Scientist: The target is the gliding motility protein GldH from Prevotellaceae: MKHKIVVTLTALILCVACEENRVYHQYRHTPIEGWEKVEALSFDVPPLARAGRYATYLELRANNSYPYMSLALIVEQTVYPSMRQRVDTLTCPLVDSHGNAKGNGVSYRQYRFTVSQTQLREADSLHIVVRHNMQRDILPGIADVGIAVDKVDK

The starting minibinder is: EEFEELSEEDEDLLDEIREFNEDDDIEKGKIREVTLRFRDGKGLVEIKFRYYIDENGEFVLLEGKYRRRRQ

The predicted pose of the binder on its target:
Amino acid sequence: MKHKIVVTLTALILCVACEENRVYHQYRHTPIEGWEKVEALSFDVPPLARAGRYATYLELRANNSYPYMSLALIVEQTVYPSMRQRVDTLTCPLVDSHGNAKGNGVSYRQYRFTVSQTQLREADSLHIVVRHNMQRDILPGIADVGIAVDKVDK
Amino acid sequence: EEFEELSEEDEDLLDEIREFNEDDDIEKGKIREVTLRFRDGKGLVEIKFRYYIDENGEFVLLEGKYRRRRQ
């Protein structure tokens, strides 16, 4: 019963979330002592079942003690088998012009930013690497970094 | 290998930039910085560029540079 309930709830959640044709969604936890600039977070998107246009989203879970108004990130995406690569340098605003937090939640805030939309072929796979690009080496206050990939055409 | 400035004469490289970024779901007016790396018939190509999408939804290239490596 408990295992069937958990599987059923997971399937229902995935069905609701898949209304955007989501093909990948994973998070990486950052270390307790903080996220080091040299520590790359890796995400491997398995081979796509269909050609089409795909959006890559960056997701963040930050605690309320994050000390900056924005987060600078470098997102690197390599497509296989072509080996084509795209590197995006992002500045993700976490507060509005009045200093209020923009994310959802009370104790932790969740954010979603578009990285890219690209045309991909059937059986293409992606290797995605995320690093912070802040001026300090050890960045406190980021709990999780996620990558979502959705098929956005019909 | 040293970077060379992109010009209007670099049509193949400009086409790569346009083809790689086809969709307009990106925030208008926000300057983006992108690096592309790929292989063509002349070797490995690296293009670095800055652009934005204007109020009419058109791609505006601000600056770009490229280099080629034979391998």

Where do they meet?

Colleague: Along a target strand running from M83 to T91, with Q117 and T118 nearby. Binder E33, T35 and R37 pair backbone to backbone with target T89, V87 and Q85, and a binder helix lies against target R84 and R86. Every structure and outcome here is a prediction, with no measured affinity behind it.

Scientist: Binder L36 rests on target R86, and F38 on R84. Does L36→Q + F38→E weaken binding?

Colleague: Yes, weaker binding is predicted. E38 forms a salt bridge with R84, but Q36 only grazes Q85 and R86. Lost packing may outweigh the new charge pair.

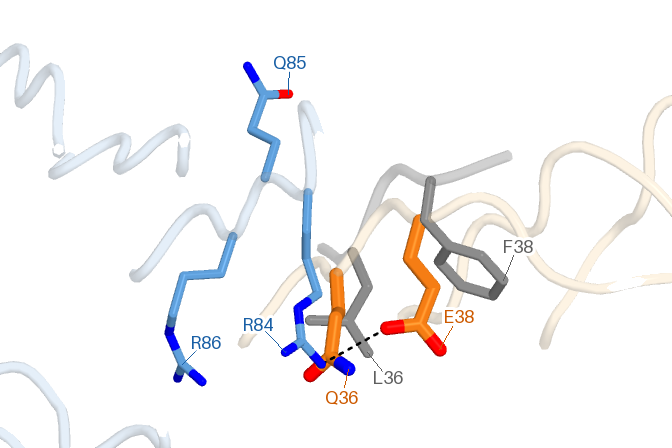
L36→Q + F38→E beside target R84, Q85 and R86, with old side chains gray, new ones orange and target residues blue. Dashes in these pictures mark polar contacts in a single prediction; some don't hold up in repeat predictions, and the text doesn't count them.

Scientist: Binder R37 also packs against target Q85 and hydrogen-bonds to it. After R37→T, how well does it bind?

Colleague: Less well than before, as modelled. Only the backbone pairing survives, presumably because threonine is too short to lie along Q85.

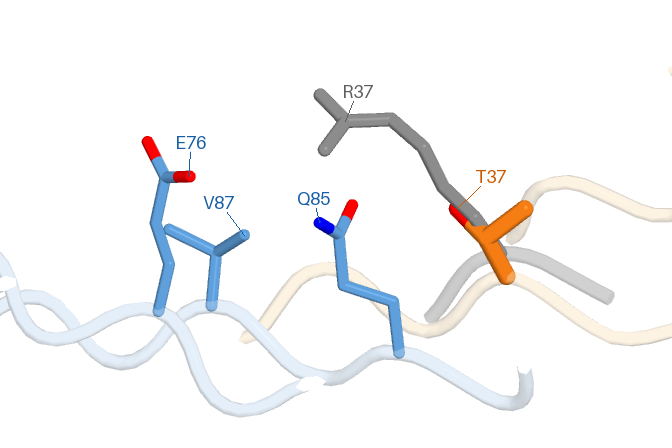
R37→T with target E76, Q85 and V87.

Scientist: Binder D25 brushes target Q117, and F38 covers R84. Does D25→Y + F38→Q improve binding?

Colleague: No, predicted binding falls. Q38 packs and hydrogen-bonds with R84, but Y25 finds no lasting partner, and binder D23 and K30 lose their contacts. Either replacement could be responsible.

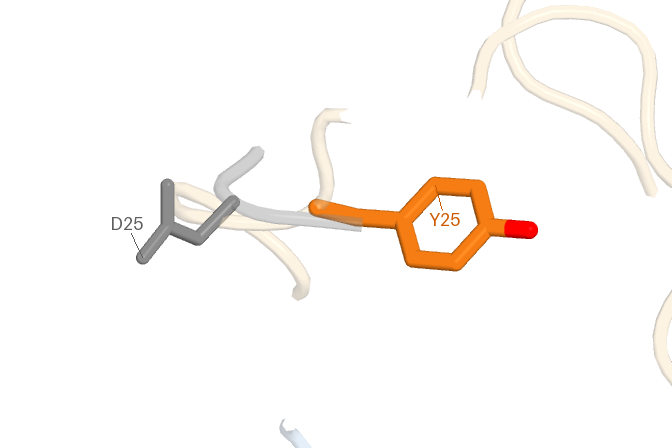
D25→Y, with the old binder laid onto the new pose.

Scientist: Binder loop residue E22 grazes target R53. Is E22→Q a weaker binder?

Colleague: Not weaker, just equivalent in the prediction. Q22 hydrogen-bonds to R53 through its backbone, so the charge seems dispensable. The starting design remains the running best.

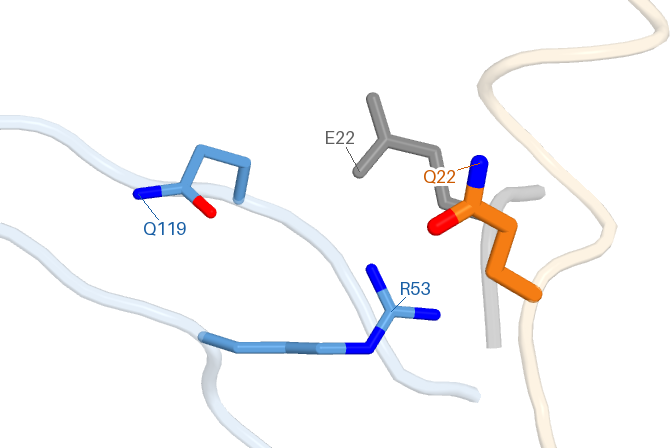
E22→Q with target R53 and Q119.

Scientist: In the same loop, D23 lies against target Q117, and K30 hydrogen-bonds to the backbone of T91. How does D23→T + K30→Y fare?

Colleague: It is predicted to bind better, and becomes the running best. Yet T23 has no stable contact, Y30 only skims T91, and binder T35 and R37 lose some packing. The contacts don't explain the gain, and neither replacement can take sole credit.

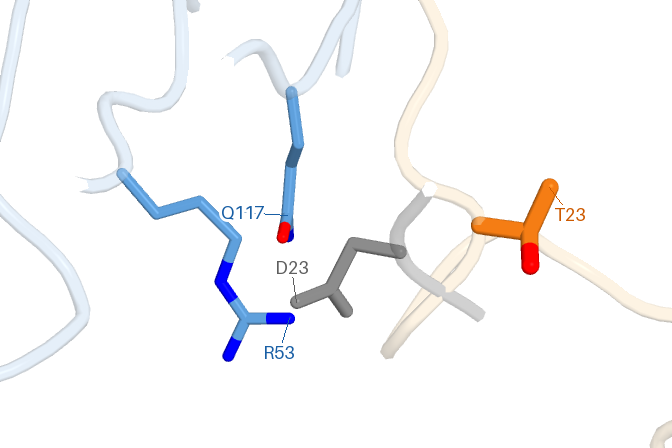
D23→T with target R53 and Q117.

Scientist: Binder V34 and L36 both lean on target R86. Building on the new running best, does V34→S + L36→V help?

Colleague: No, it is predicted to bind worse. S34 hydrogen-bonds to target D88, but V36 makes only glancing contact, and binder F20 loses its packing on R86. That arginine's long stem probably needs more nonpolar cover.

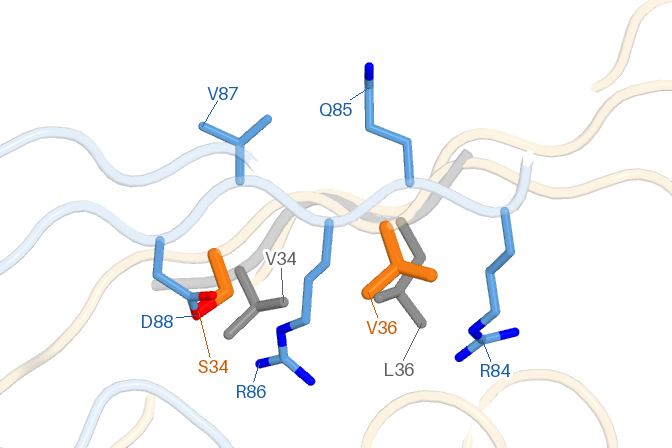
V34→S + L36→V along target R84 to D88.

Scientist: Binder Y30 skims target T91, and R37 hydrogen-bonds to Q85. Does Y30→R + R37→Y weaken binding?

Colleague: Yes, according to the prediction. R30 just brushes T91 and P93. Y37 keeps the backbone pairing and packs on Q85 but lacks the extra hydrogen bond, which may be part of the cost.

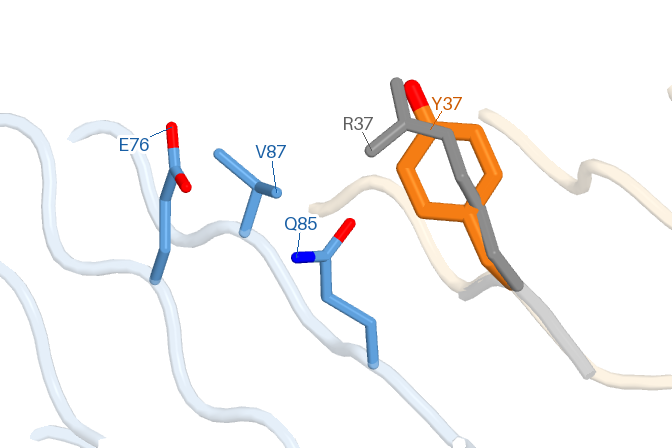
R37→Y with target E76, Q85 and V87.

Scientist: Binder D25 has only that faint contact with target Q117. How well does D25→A bind?

Colleague: It is expected to bind less well. A25 grazes target T114 instead, which explains little. Aspartate may help shape the binder's loop.

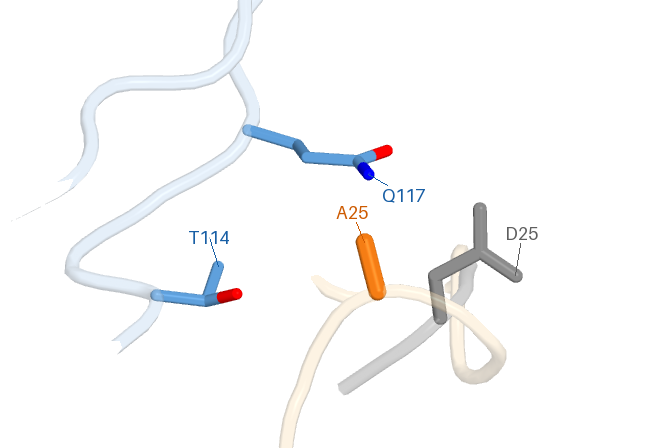
D25→A with target T114 and Q117.

Scientist: Binder T35 pairs with target V87. Does T35→V bind better?

Colleague: No, predicted binding stays about the same. Valine has much the same shape and keeps the backbone pairing, so the hydroxyl appears unnecessary. We keep T35.

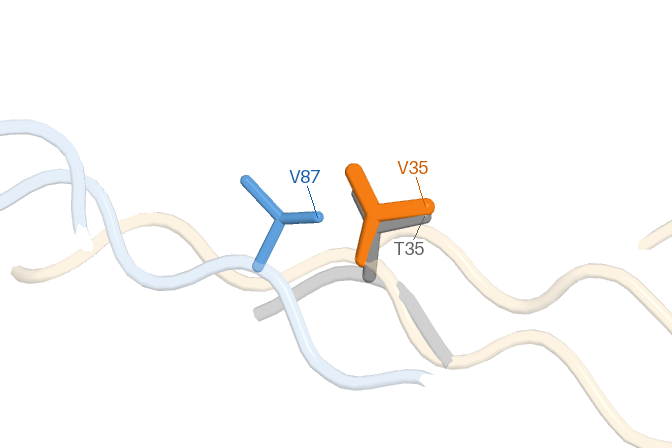
T35→V with target V87.

Scientist: Binder V34 sits on target R86, and F38 on R84. Is V34→R + F38→L weaker?

Colleague: Yes, it is predicted to be far weaker, with no reliable pose. Putting an arginine against R86 could cause repulsion and crowding, though L38 may contribute too.

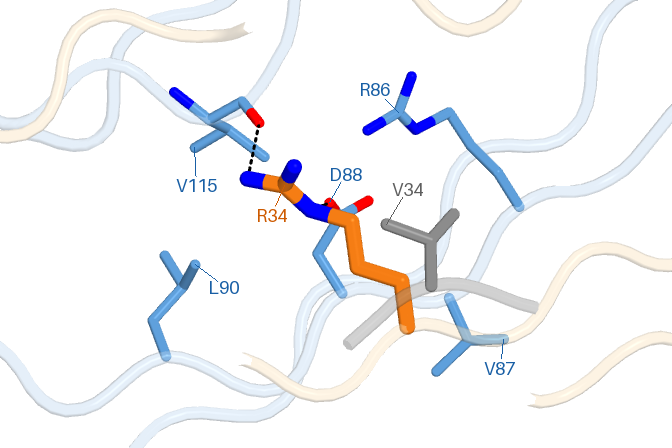
V34→R with target R86, V87, D88, L90 and V115.

Scientist: And with the opposite charge against target R86, how does V34→D alone bind?

Colleague: Far less well in the prediction, again without a trustworthy pose. Aspartate loses valine's nonpolar surface, suits strands poorly and may repel target D88. This spot seems to need packing more than charge.

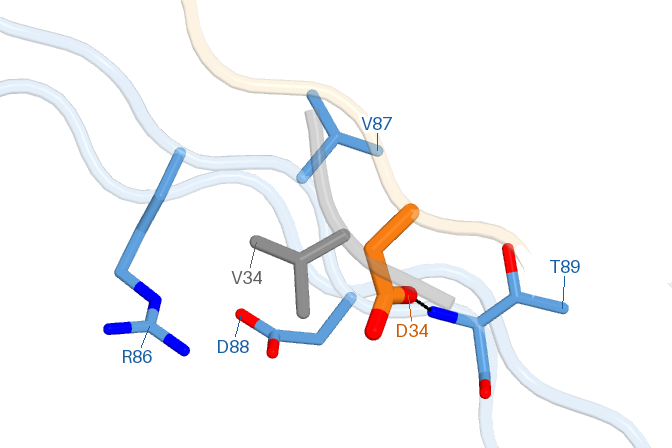
V34→D with target R86, V87, D88 and T89.

Scientist: In the running best, binder R32 lightly touches target L90, T114 and V115. Does R32→H improve things?

Colleague: No, predicted binding drops sharply. H32 retains only a faint contact with L90. Histidine probably cannot reach the backbone around V115, where arginine can donate hydrogen bonds.

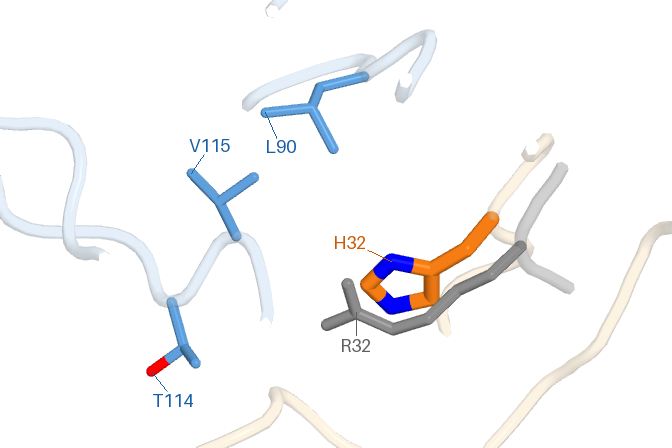
R32→H with target L90, T114 and V115.

Scientist: Binder T35 pairs with target V87, and L36 covers R86. Does T35→L + L36→S weaken binding?

Colleague: Yes, the prediction is weaker. L35 keeps the pairing, but S36 hardly reaches R86, and binder F20 loses its hold there too. Thinner cover on R86 is again the likely cost, though L36 never changes alone.

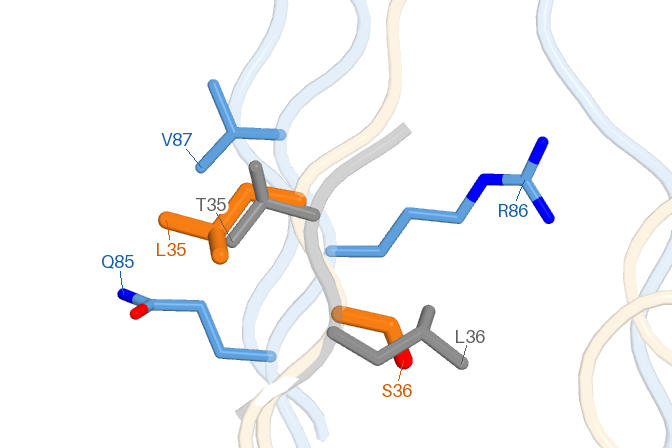
T35→L + L36→S with target Q85, R86 and V87.

Scientist: Binder D24 grazes target R53, while V34 rests on R86. How well does D24→E + V34→R bind?

Colleague: It is modelled to bind far less well, and no dependable pose emerges. Both mutants carrying R34 behave this way, which points to the arginine without clearing E24.

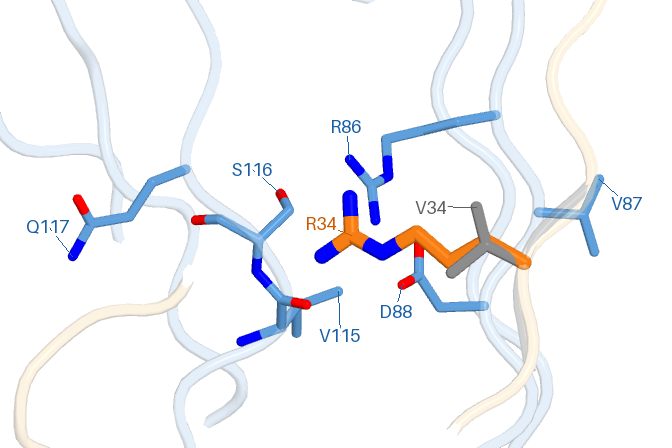
V34→R, with the mutant laid onto the earlier design's pose, near target R86, D88, V115 and Q117.

Scientist: Binder N21 hydrogen-bonds to target R86, and R37 to Q85. Does N21→L + R37→E bind better?

Colleague: No, it is predicted to be much worse, and its pose is uncertain. Leucine cannot make asparagine's side-chain hydrogen bonds, and E37 may be repelled by nearby target E76. Their effects can't be separated.

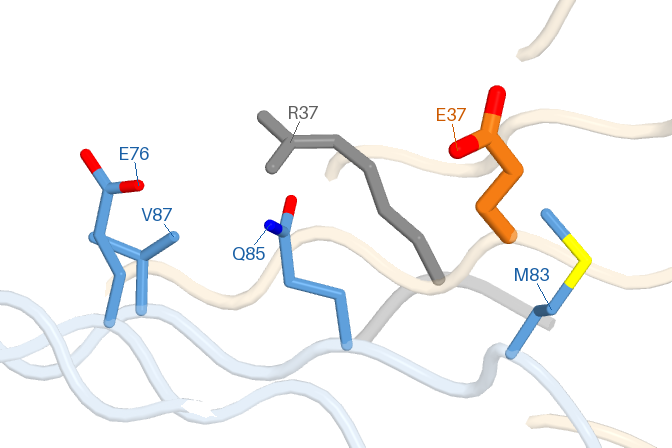
R37→E with target E76, M83, Q85 and V87.

Scientist: Back to binder R32, beside target L90, T114 and V115. Is R32→K weaker?

Colleague: Yes, it is computed to be weaker, though less drastically than with histidine. K32 holds no lasting contact. Charge alone seems insufficient, and arginine's reach and broad hydrogen-bonding tip probably matter.

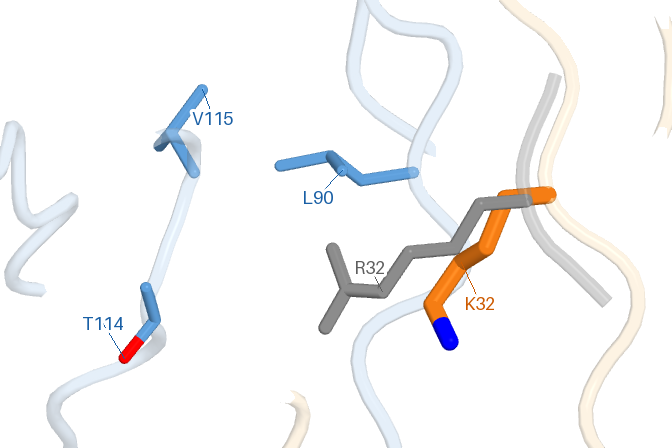
R32→K with target L90, T114 and V115.

Scientist: How about R37→Q, where the binder's arginine hydrogen-bonds to target Q85?

Colleague: It is predicted to bind less well. As with threonine, only the backbone pairing remains. Arginine's length, and perhaps its charge near target E76, seem hard to replace.

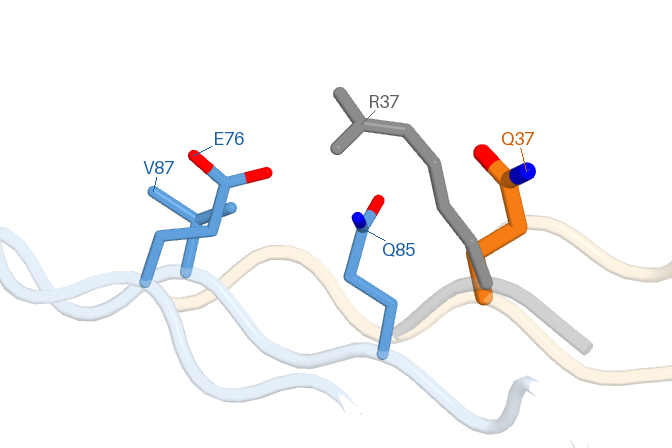
R37→Q with target E76, Q85 and V87.

Scientist: Does T35→Q, at the binder position paired with target V87, improve binding?

Colleague: Yes, predicted binding goes up, making this the running best. Q35 keeps the same pairing, while binder E19, in the helix, now packs against target Q119. The benefit may be indirect, since the contacts at 35 don't account for it.

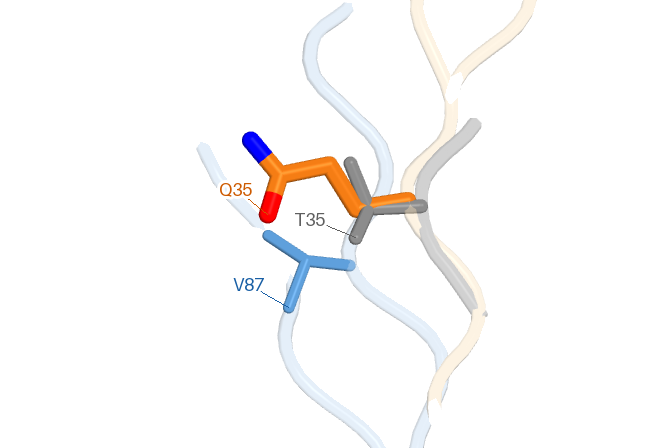
T35→Q with target V87.

Scientist: R50 and I53, on the binder's second strand, have no regular target contact. Does R50→E + I53→Y weaken binding?

Colleague: Yes, weaker binding is expected. Neither new residue engages the target, but binder R32 loses a hydrogen bond to the backbone of V115. Changes in the supporting strand may shift the one that binds.

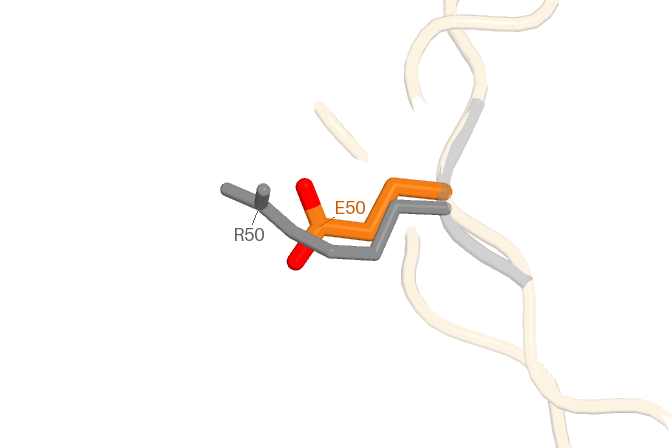
R50→E, with no target residue close enough to be drawn.

Scientist: Which design is best overall?

Colleague: The one carrying D23→T + K30→Y + T35→Q: EEFEELSEEDEDLLDEIREFNETDDIEKGYIREVQLRFRDGKGLVEIKFRYYIDENGEFVLLEGKYRRRRQ

It is predicted to bind far better than the start, with a confidently modelled interface.

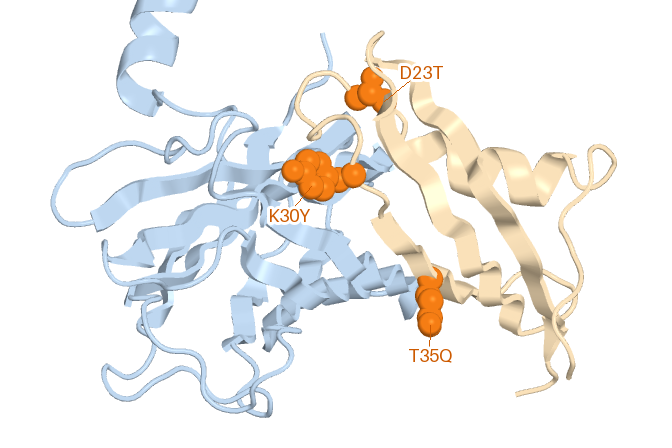
The final complex, with the target pale blue, the binder pale orange and side chains that differ from the start as orange spheres.

Scientist: So what does this target want from a binder?

Colleague: The predictions favor a strand whose positions 33, 35 and 37 pair with target T89, V87 and Q85. They favor nonpolar cover on the target's arginines, with binder F20, V34 and L36 over R86 and F38 over R84, though of these only V34 changes on its own. Arginine does best at 32, reaching the backbone of target T114 and V115, and at 37, beside Q85. Position 35 accepts valine but prefers glutamine.

Around that strand, the final model has binder E16 and E27 forming salt bridges with target R84 and K102, E19 against Q119, and Y30 on P93. The predictions favor keeping D25, and T23 with Y30 as a pair. They count most heavily against charge at 34 and histidine at 32, and also against shortening either arginine or trading the packing on R86 for small or polar side chains.